# Fitting a nanobody to the helical face of a DUF6922 domain

The target, a DUF6922 domain-containing protein from Bacteroidota, presented a mixed chemical problem. Its helices exposed leucines and phenylalanines with lysines among them, so a binder had to cover oily side chains while accommodating the positive charges beside them. Every structure and binding outcome described here was computed, not measured.

Target: MDKRNISPKDFSPHLFWDVDAEKLDMLENKRIIIERVFTMGDLKDLKLLFLFYSKADIIQELKNAGSLDKKTLNFASFFFNLPKSDFKCYRKTQSNQAHWNY

Starting nanobody: QVQLVESGGGLVQAGGSLRLSCAVSGRIDSFDIVGWFRQAPGKEREFVAGIGRSGSNTYVADSAKGRFTISRDNAKNSVYLQMDSLKPEDTALYYCAAFDLDAFSGRSWSLGLEYWGQGTQVTVSS

The two are predicted to dock like this:
Amino acid sequence: MDKRNISPKDFSPHLFWDVDAEKLDMLENKRIIIERVFTMGDLKDLKLLFLFYSKADIIQELKNAGSLDKKTLNFASFFFNLPKSDFKCYRKTQSNQAHWNY
Amino acid sequence: QVQLVESGGGLVQAGGSLRLSCAVSGRIDSFDIVGWFRQAPGKEREFVAGIGRSGSNTYVADSAKGRFTISRDNAKNSVYLQMDSLKPEDTALYYCAAFDLDAFSGRSWSLGLEYWGQGTQVTVSS
Repeated sequence: MDKRNISPKDFSPHLFWDVDAEKLDMLENKRIIIERVFTMGDLKDLKLLFLFYSKADIIQELKNAGSLDKKTLNFASFFFNLPKSDFKCYRKTQSNQAHWNY
Repeated sequence: QVQLVESGGGLVQAGGSLRLSCAVSGRIDSFDIVGWFRQAPGKEREFVAGIGRSGSNTYVADSAKGRFTISRDNAKNSVYLQMDSLKPEDTALYYCAAFDLDAFSGRSWSLGLEYWGQGTQVTVSS
């Protein structure tokens, strides 16, 4: 296992061009790293993610993300074969719709 | 041990259709995802479409959405990509790939985490 050898710089540069990648830490900032790979990453980025994080940790971070765009949610649901209702951001959207009924 | 063999590629006029097939020599139900990628000359390989173990869980990339449909036939150990309304920009070498997501997060990176076919060429003339 080569956790110490994987850093945010090993991922595709376009994932983090809008943040200071030198300040990102694989342990402290795992949610944003995971979200960016699932939103904008390629296959190489996904492989790096799985080398560093467990499948369970990746799923947990995506399920608990406060906001995922629809494309990313759909991809994550497909990729892990999980119902969209497992994801907090999907449930919040559905609950808000029910709460807003007239 | 596990081999993926693509077929169905060829030359087609813009607006035409092709159906790609991917035959899996192992147990197709042992993979979490089977999908199609493509690579045009001078470009990076891109994901086109994927299908999950159940056959009802599918995803099609935006560049192909509404034009391409992925399906699988477990009895034939095969995955299909139906490509309609083809455009010259769809010209590429199309690869089938199968992924075992548990092996990705396993202890050995050298085990069959992913398998790739050799590719089948699709050429769309204007």

Numbering runs sequentially along each chain, with no antibody scheme, and mutations always refer to the binder. Each variant was made from, and compared with, the best design so far, called the reference.

At the start, binder I33, N57 and Y59 gathered around target F78, while F99 and W116 covered target L43. Binder D62, D102 and E114 formed salt bridges with target K71, K55 and K47, respectively.

## 1. G50S, G52R, L101R

With G50S, G52R and L101R made, the binder was predicted to bind far worse, and it had no reliable placement on the target. Both CDR2 glycines had grazed target F78, and binder L101 in CDR3 had rested on target F79. Added bulk and positive charge may have suited this aromatic patch poorly.

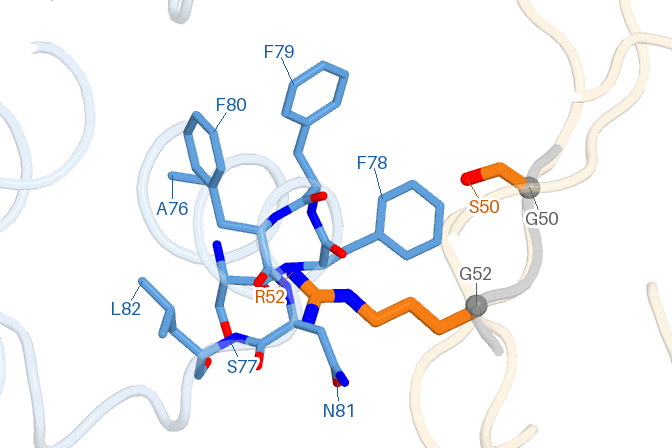
G52R and G50S overlaid on the earlier pose near target F78 and F79, with old side chains gray, new ones orange and target residues blue. Only one of the repeated predictions is pictured each time, with dashes for its possible hydrogen bonds; the text goes by what most predictions agree on, which may be fewer bonds.

## 2. I51L, Y59F, D102Y

Seemingly, the I51L, Y59F, D102Y variant's predicted affinity was far lower than the reference's. No dependable pose emerged. Binder I51 had only brushed target F78, whereas Y59 had lain against target N74, F75 and F78. D102Y removed the charge paired with target K55, a plausible but unisolated cost.

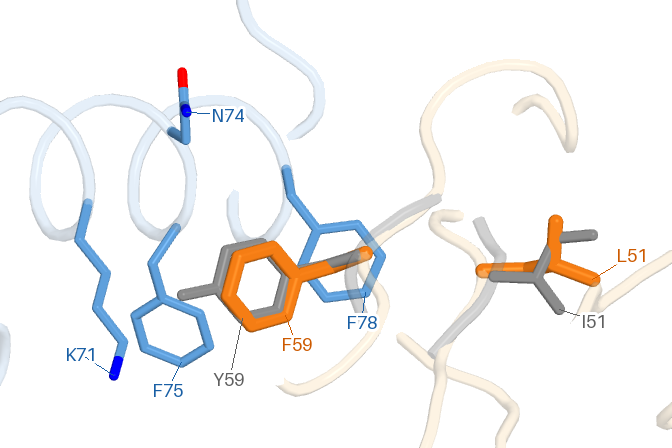
Y59F and I51L beside target K71, N74, F75 and F78.

## 3. G112L

When G112L was introduced, predicted binding improved. The CDR3 glycine had made no lasting contact, but the leucine settled against target L46, K47 and F50, probably burying exposed hydrocarbon, including the lysine's stem. The pose shifted, bringing binder L101 onto target K55 and F80, and binder W109 onto target K3. This variant became the reference.

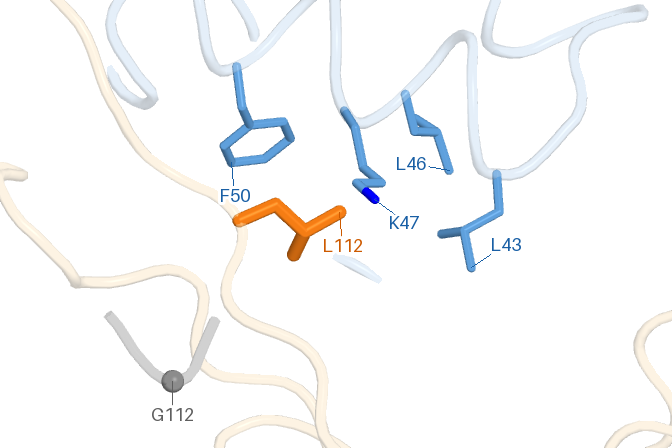
G112L beside target L43, L46, K47 and F50, with the old binder overlaid on the new pose.

## 4. I33F, G50Q, S110R

Following I33F, G50Q and S110R, predicted binding was sharply reduced, and the complex could not be modelled convincingly. Binder I33 in CDR1 had lain against target F78 and F79, with G50 at the edge of F78. Binder S110 had hydrogen-bonded to the backbone of target F50, Y53 and K55. All three replacements were larger, so crowding was a possible cause.

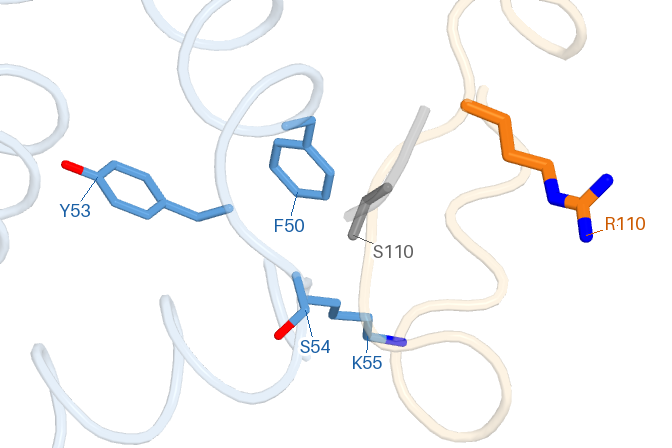
S110R overlaid on the earlier pose beside target F50, Y53, S54 and K55.

## 5. Y59R, L101T, W109M

A quick pass on Y59R, L101T and W109M predicted a large loss of binding. Binder R59 kept target F75 and F78 but lost N74. The smaller T101 gave up target F80 and hydrogen-bonded to target K55, while M109 only skimmed target K3. Thinner packing may have outweighed a new salt bridge between binder D32 and target K55.

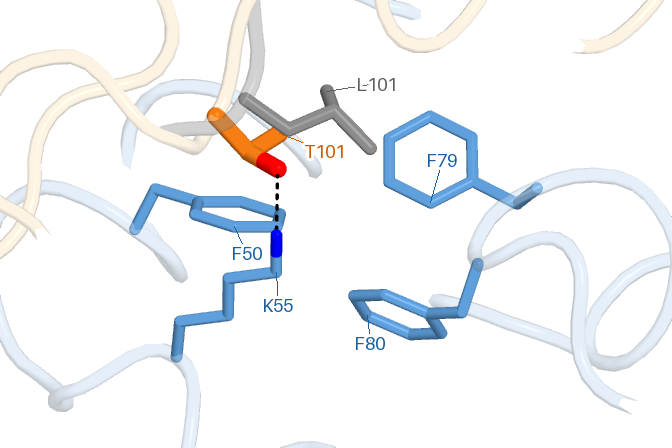
L101T among target F50, K55, F79 and F80.

## 6. N57Q, L101D, L112R

Once N57Q, L101D and L112R were made, the binder was expected to bind far worse, and its position became uncertain. Binder N57 had hydrogen-bonded to target N81 and the F78 backbone, a geometry that a longer amide might miss. Both leucines had touched target F50, so replacing them put charges where hydrocarbon had packed, with R112 also potentially facing target K47.

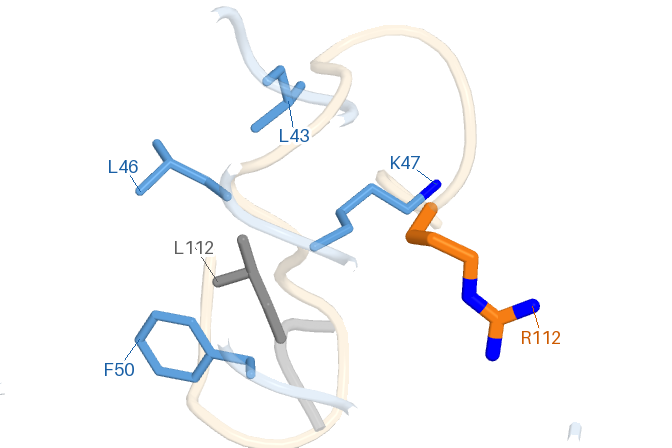
L112R overlaid on the earlier pose beside target L43, L46, K47 and F50.

## 7. N57L, Y59F, D102Y

The N57L, Y59F, D102Y variant's computed affinity appeared far below the reference's. Binder L57 touched target N81 but lost the asparagine's hydrogen bonds, and Y102 found no steady partner in place of the salt bridge to target K55. Binder F59 kept the tyrosine's packing and added target K71, making the lost polar bonds the likelier cause. Binder F99 also left target L43, and L112 left target K47.

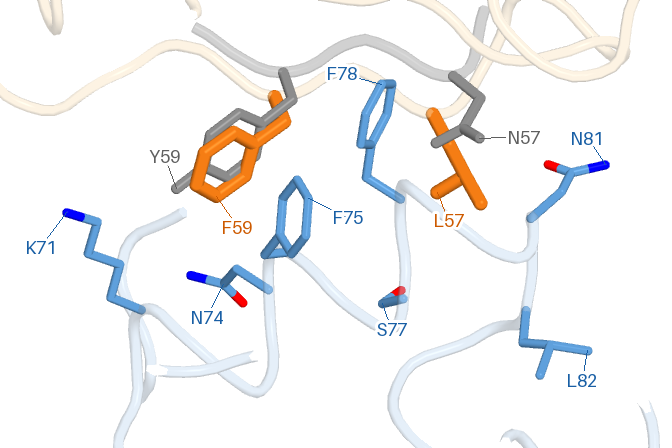
Y59F and N57L near target K71, N74, F75, F78 and N81.

## 8. F104I, W109P, E114D

Introducing F104I, W109P and E114D into CDR3 improved predicted binding. Binder F104, initially against target F50, no longer had a stable contact, and neither did I104. P109 retained target K3 and added Y53 and S54, while D114 preserved the salt bridge to target K47. Proline may have shaped the loop favorably, although binder S110 lost its backbone hydrogen bond to target F50. No single mutation could be credited, and all three entered the reference.

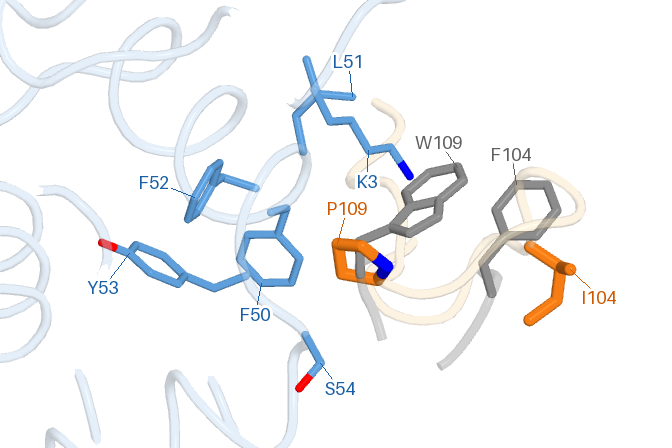
W109P and F104I near target K3, F50, Y53 and S54.

## 9. I51K, G52D, L101M

After I51K, G52D and L101M, modelled binding dropped steeply. Binder K51 remained marginal to target F78, D52 hydrogen-bonded to target N81, and M101 extended the leucine's contact with target F79 to F50 and F80. However, binder N57 lost both its packing and its backbone hydrogen bond at target F78, and P109 left target S54. The new CDR2 charges may have displaced N57.

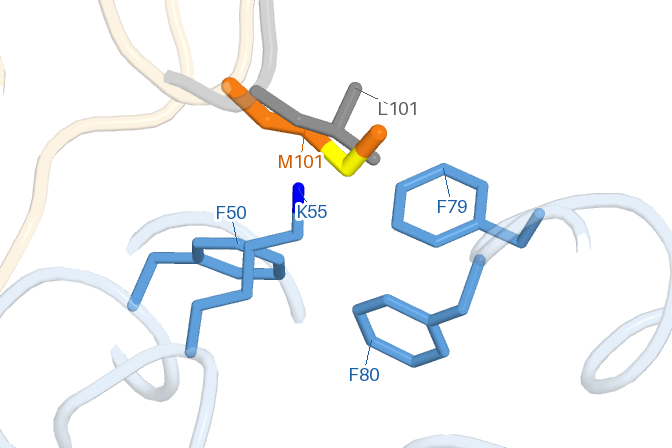
L101M among target F50, K55, F79 and F80.

## 10. G50P, Y59L, L101F

A first look at G50P, Y59L and L101F suggested much weaker predicted binding, with no trustworthy pose. Proline could have distorted the strand at binder position 50, near target F78. Y59L removed the ring lying against target N74, F75 and F78, and L101F added bulk beside target F79. These possible costs could not be separated.

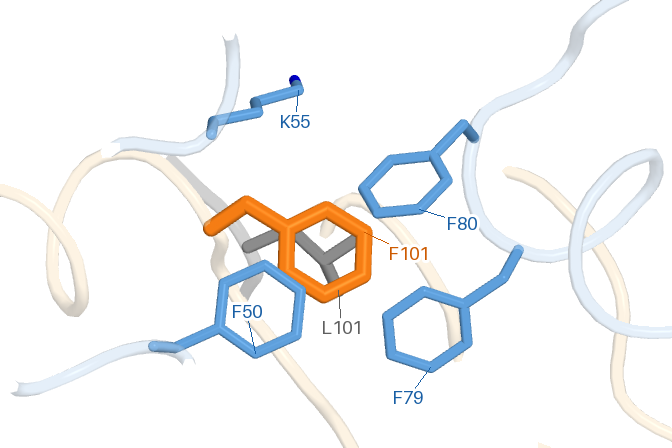
L101F with target F50, K55, F79 and F80.

## 11. I28L, F99L, L101T

With I28L, F99L and L101T in place, the binder was predicted to bind far worse. Binder position 28 stayed out of contact, and T101 kept target F79 while packing against and hydrogen-bonding to target K55. Shortening binder F99 exchanged its contact with target L43 for one with F79. The pose shifted, and despite new contacts elsewhere, binder L112 lost target L46 and F50, which may explain the decline.

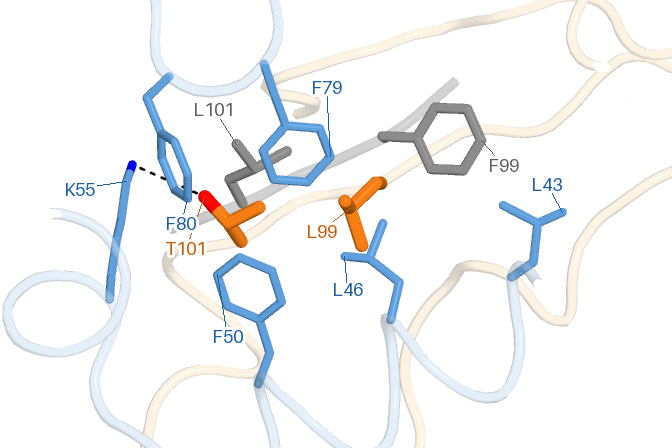
L101T and F99L near target L43, L46, F50, K55 and F79.

## 12. L101T, A103G, L111P

The L101T, A103G, L111P variant seemed to have a higher predicted affinity than the reference. Binder T101 again added packing and a hydrogen bond at target K55 while retaining F79. Position 103 stayed off the target, and P111 lightly touched target F50 and L51, so these two mutations may have acted through loop shape. Binder P109 traded target S54 for L51, and L112 gained target F79.

L101T had also appeared in variants 5 and 11, both predicted to bind far worse, so its value could not be judged apart from its companions. All three mutations were carried forward.

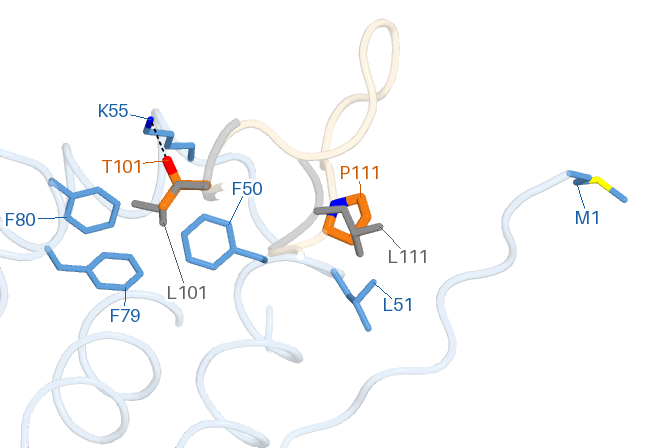
L101T and L111P near target F50, L51, K55 and F79.

## 13. F31E, G106D, S110G

When F31E, G106D and S110G were introduced, predicted binding weakened greatly. Binder positions 31 and 106 had no steady contact before or after, and G110 lost the serine's faint touch on target F50. Elsewhere, binder F47 reached target F75 and I104 reached target F50, but D62 lost target K71 and T101 lost target K55. The effect was probably indirect, through altered loop conformations.

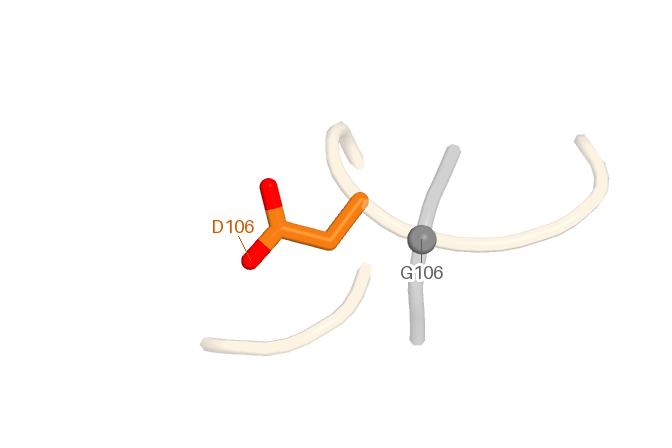
G106D, with the old binder overlaid on the new pose and no target residue near enough to draw.

## 14. F31E, I33V, S108E

Following F31E, I33V and S108E, computed binding was greatly reduced. The shorter binder V33 kept target F78 but lost F79, E108 lost the serine's slight contact with target S54, and E31 remained out of contact. Binder D62 and T101 again parted from their target lysines. That repetition cast suspicion on the shared F31E, since the phenylalanine may have supported the loops from within.

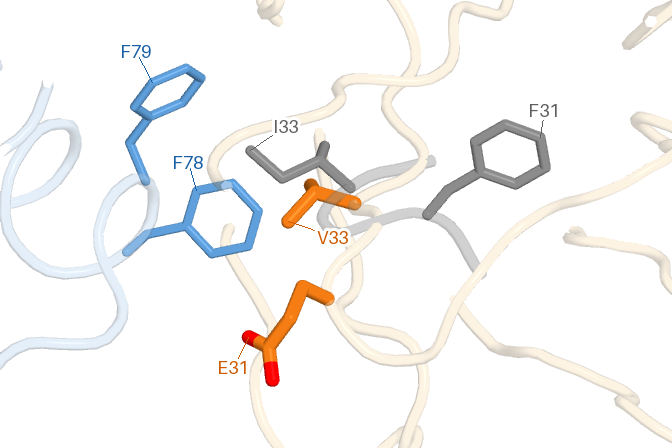
I33V and F31E with target F78 and F79.

## 15. S108E

A quick check of S108E alone predicted essentially unchanged binding. Glutamate, like serine, only grazed target S54, consistent with a peripheral CDR3 position that tolerated charge. This pointed toward F31E or I33V as the source of the previous loss. The reference kept its serine.

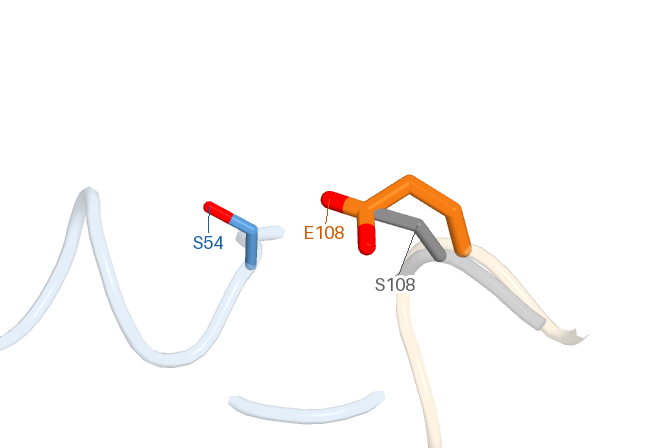
S108E beside target S54.

## 16. N57T, F99G, S108G

With N57T, F99G and S108G made, the binder was expected to bind far worse, and no credible pose was found. Binder N57 had hydrogen-bonded to the target F78 backbone, which threonine might not reach. F99G removed the ring covering target L43, and S108G, near target S54, put another flexible glycine into CDR3. Any of these could have contributed.

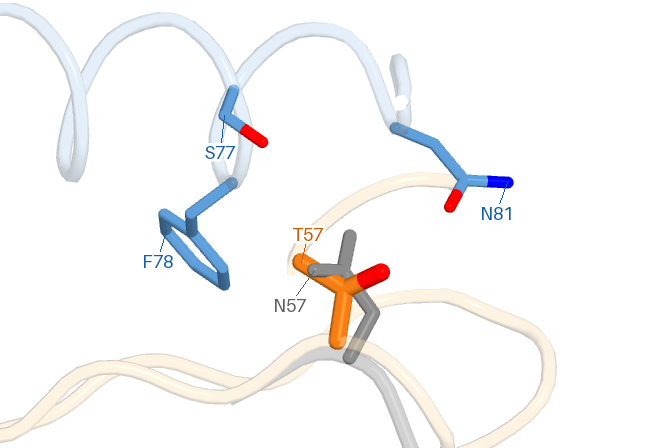
N57T overlaid on the earlier pose beside target S77, F78 and N81.

## 17. I51V, P111Y, L112F

The I51V, P111Y, L112F variant's predicted affinity appeared lower than the reference's. Binder V51 still only brushed target F78, and Y111 remained marginal to target F50. F112 kept target K47, F50 and F79 but exchanged L46 for L43, while binder D32 gained a salt bridge to target K55. These contacts did not clearly explain the decline, though a poorer fit of the ring or loss of proline's rigidity was possible.

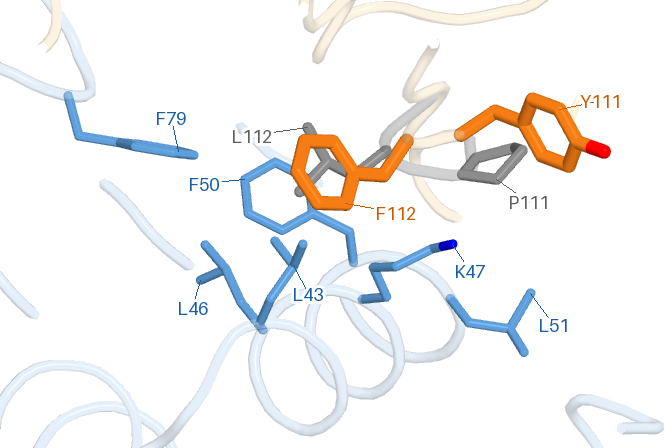
L112F and P111Y near target L43, L46, K47, F50, L51 and F79.

## What this target wants from a binder

Variant 12 was the best design, with a confidently modelled interface and far better predicted binding than the start. Its mutations all lay in CDR3: L101T, A103G, F104I, W109P, L111P, G112L and E114D.

Final nanobody: QVQLVESGGGLVQAGGSLRLSCAVSGRIDSFDIVGWFRQAPGKEREFVAGIGRSGSNTYVADSAKGRFTISRDNAKNSVYLQMDSLKPEDTALYYCAAFDTDGISGRSPSPLLDYWGQGTQVTVSS

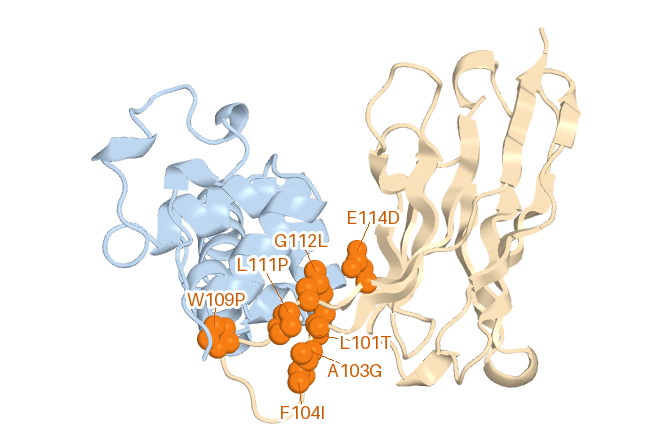
The final complex, with the target pale blue, the binder pale orange and side chains that differ from the start shown as orange spheres.

The predictions favored hydrophobic cover across the helices. The clearest case was leucine at binder position 112, against target L46, K47, F50 and F79, the only gain traced to a single mutation. The best design also kept aromatic F99 and W116 on target L43, branched I33 on target F78 and F79, and the Y59 ring along target N74, F75 and F78. Its compact P109 lay against target R4, L51, F52 and Y53.

Around this core, the predictions favored matched polar groups. Binder D62, D102 and D114 paired with target K71, K55 and K47, respectively, and binder R107 paired with target D2. Binder N57 supplied an amide for the target F78 backbone, while T101 offered a hydroxyl to target K55 and hydrocarbon to target F79.

Mostly on the evidence of combined mutations, the predictions disfavored enlarging binder G50 or G52, placing charge at positions 101 or 112, shrinking I33 or F99, and replacing F31, N57 or D102. New contacts offered little predicted benefit when they came at the expense of the existing packing and polar bonds.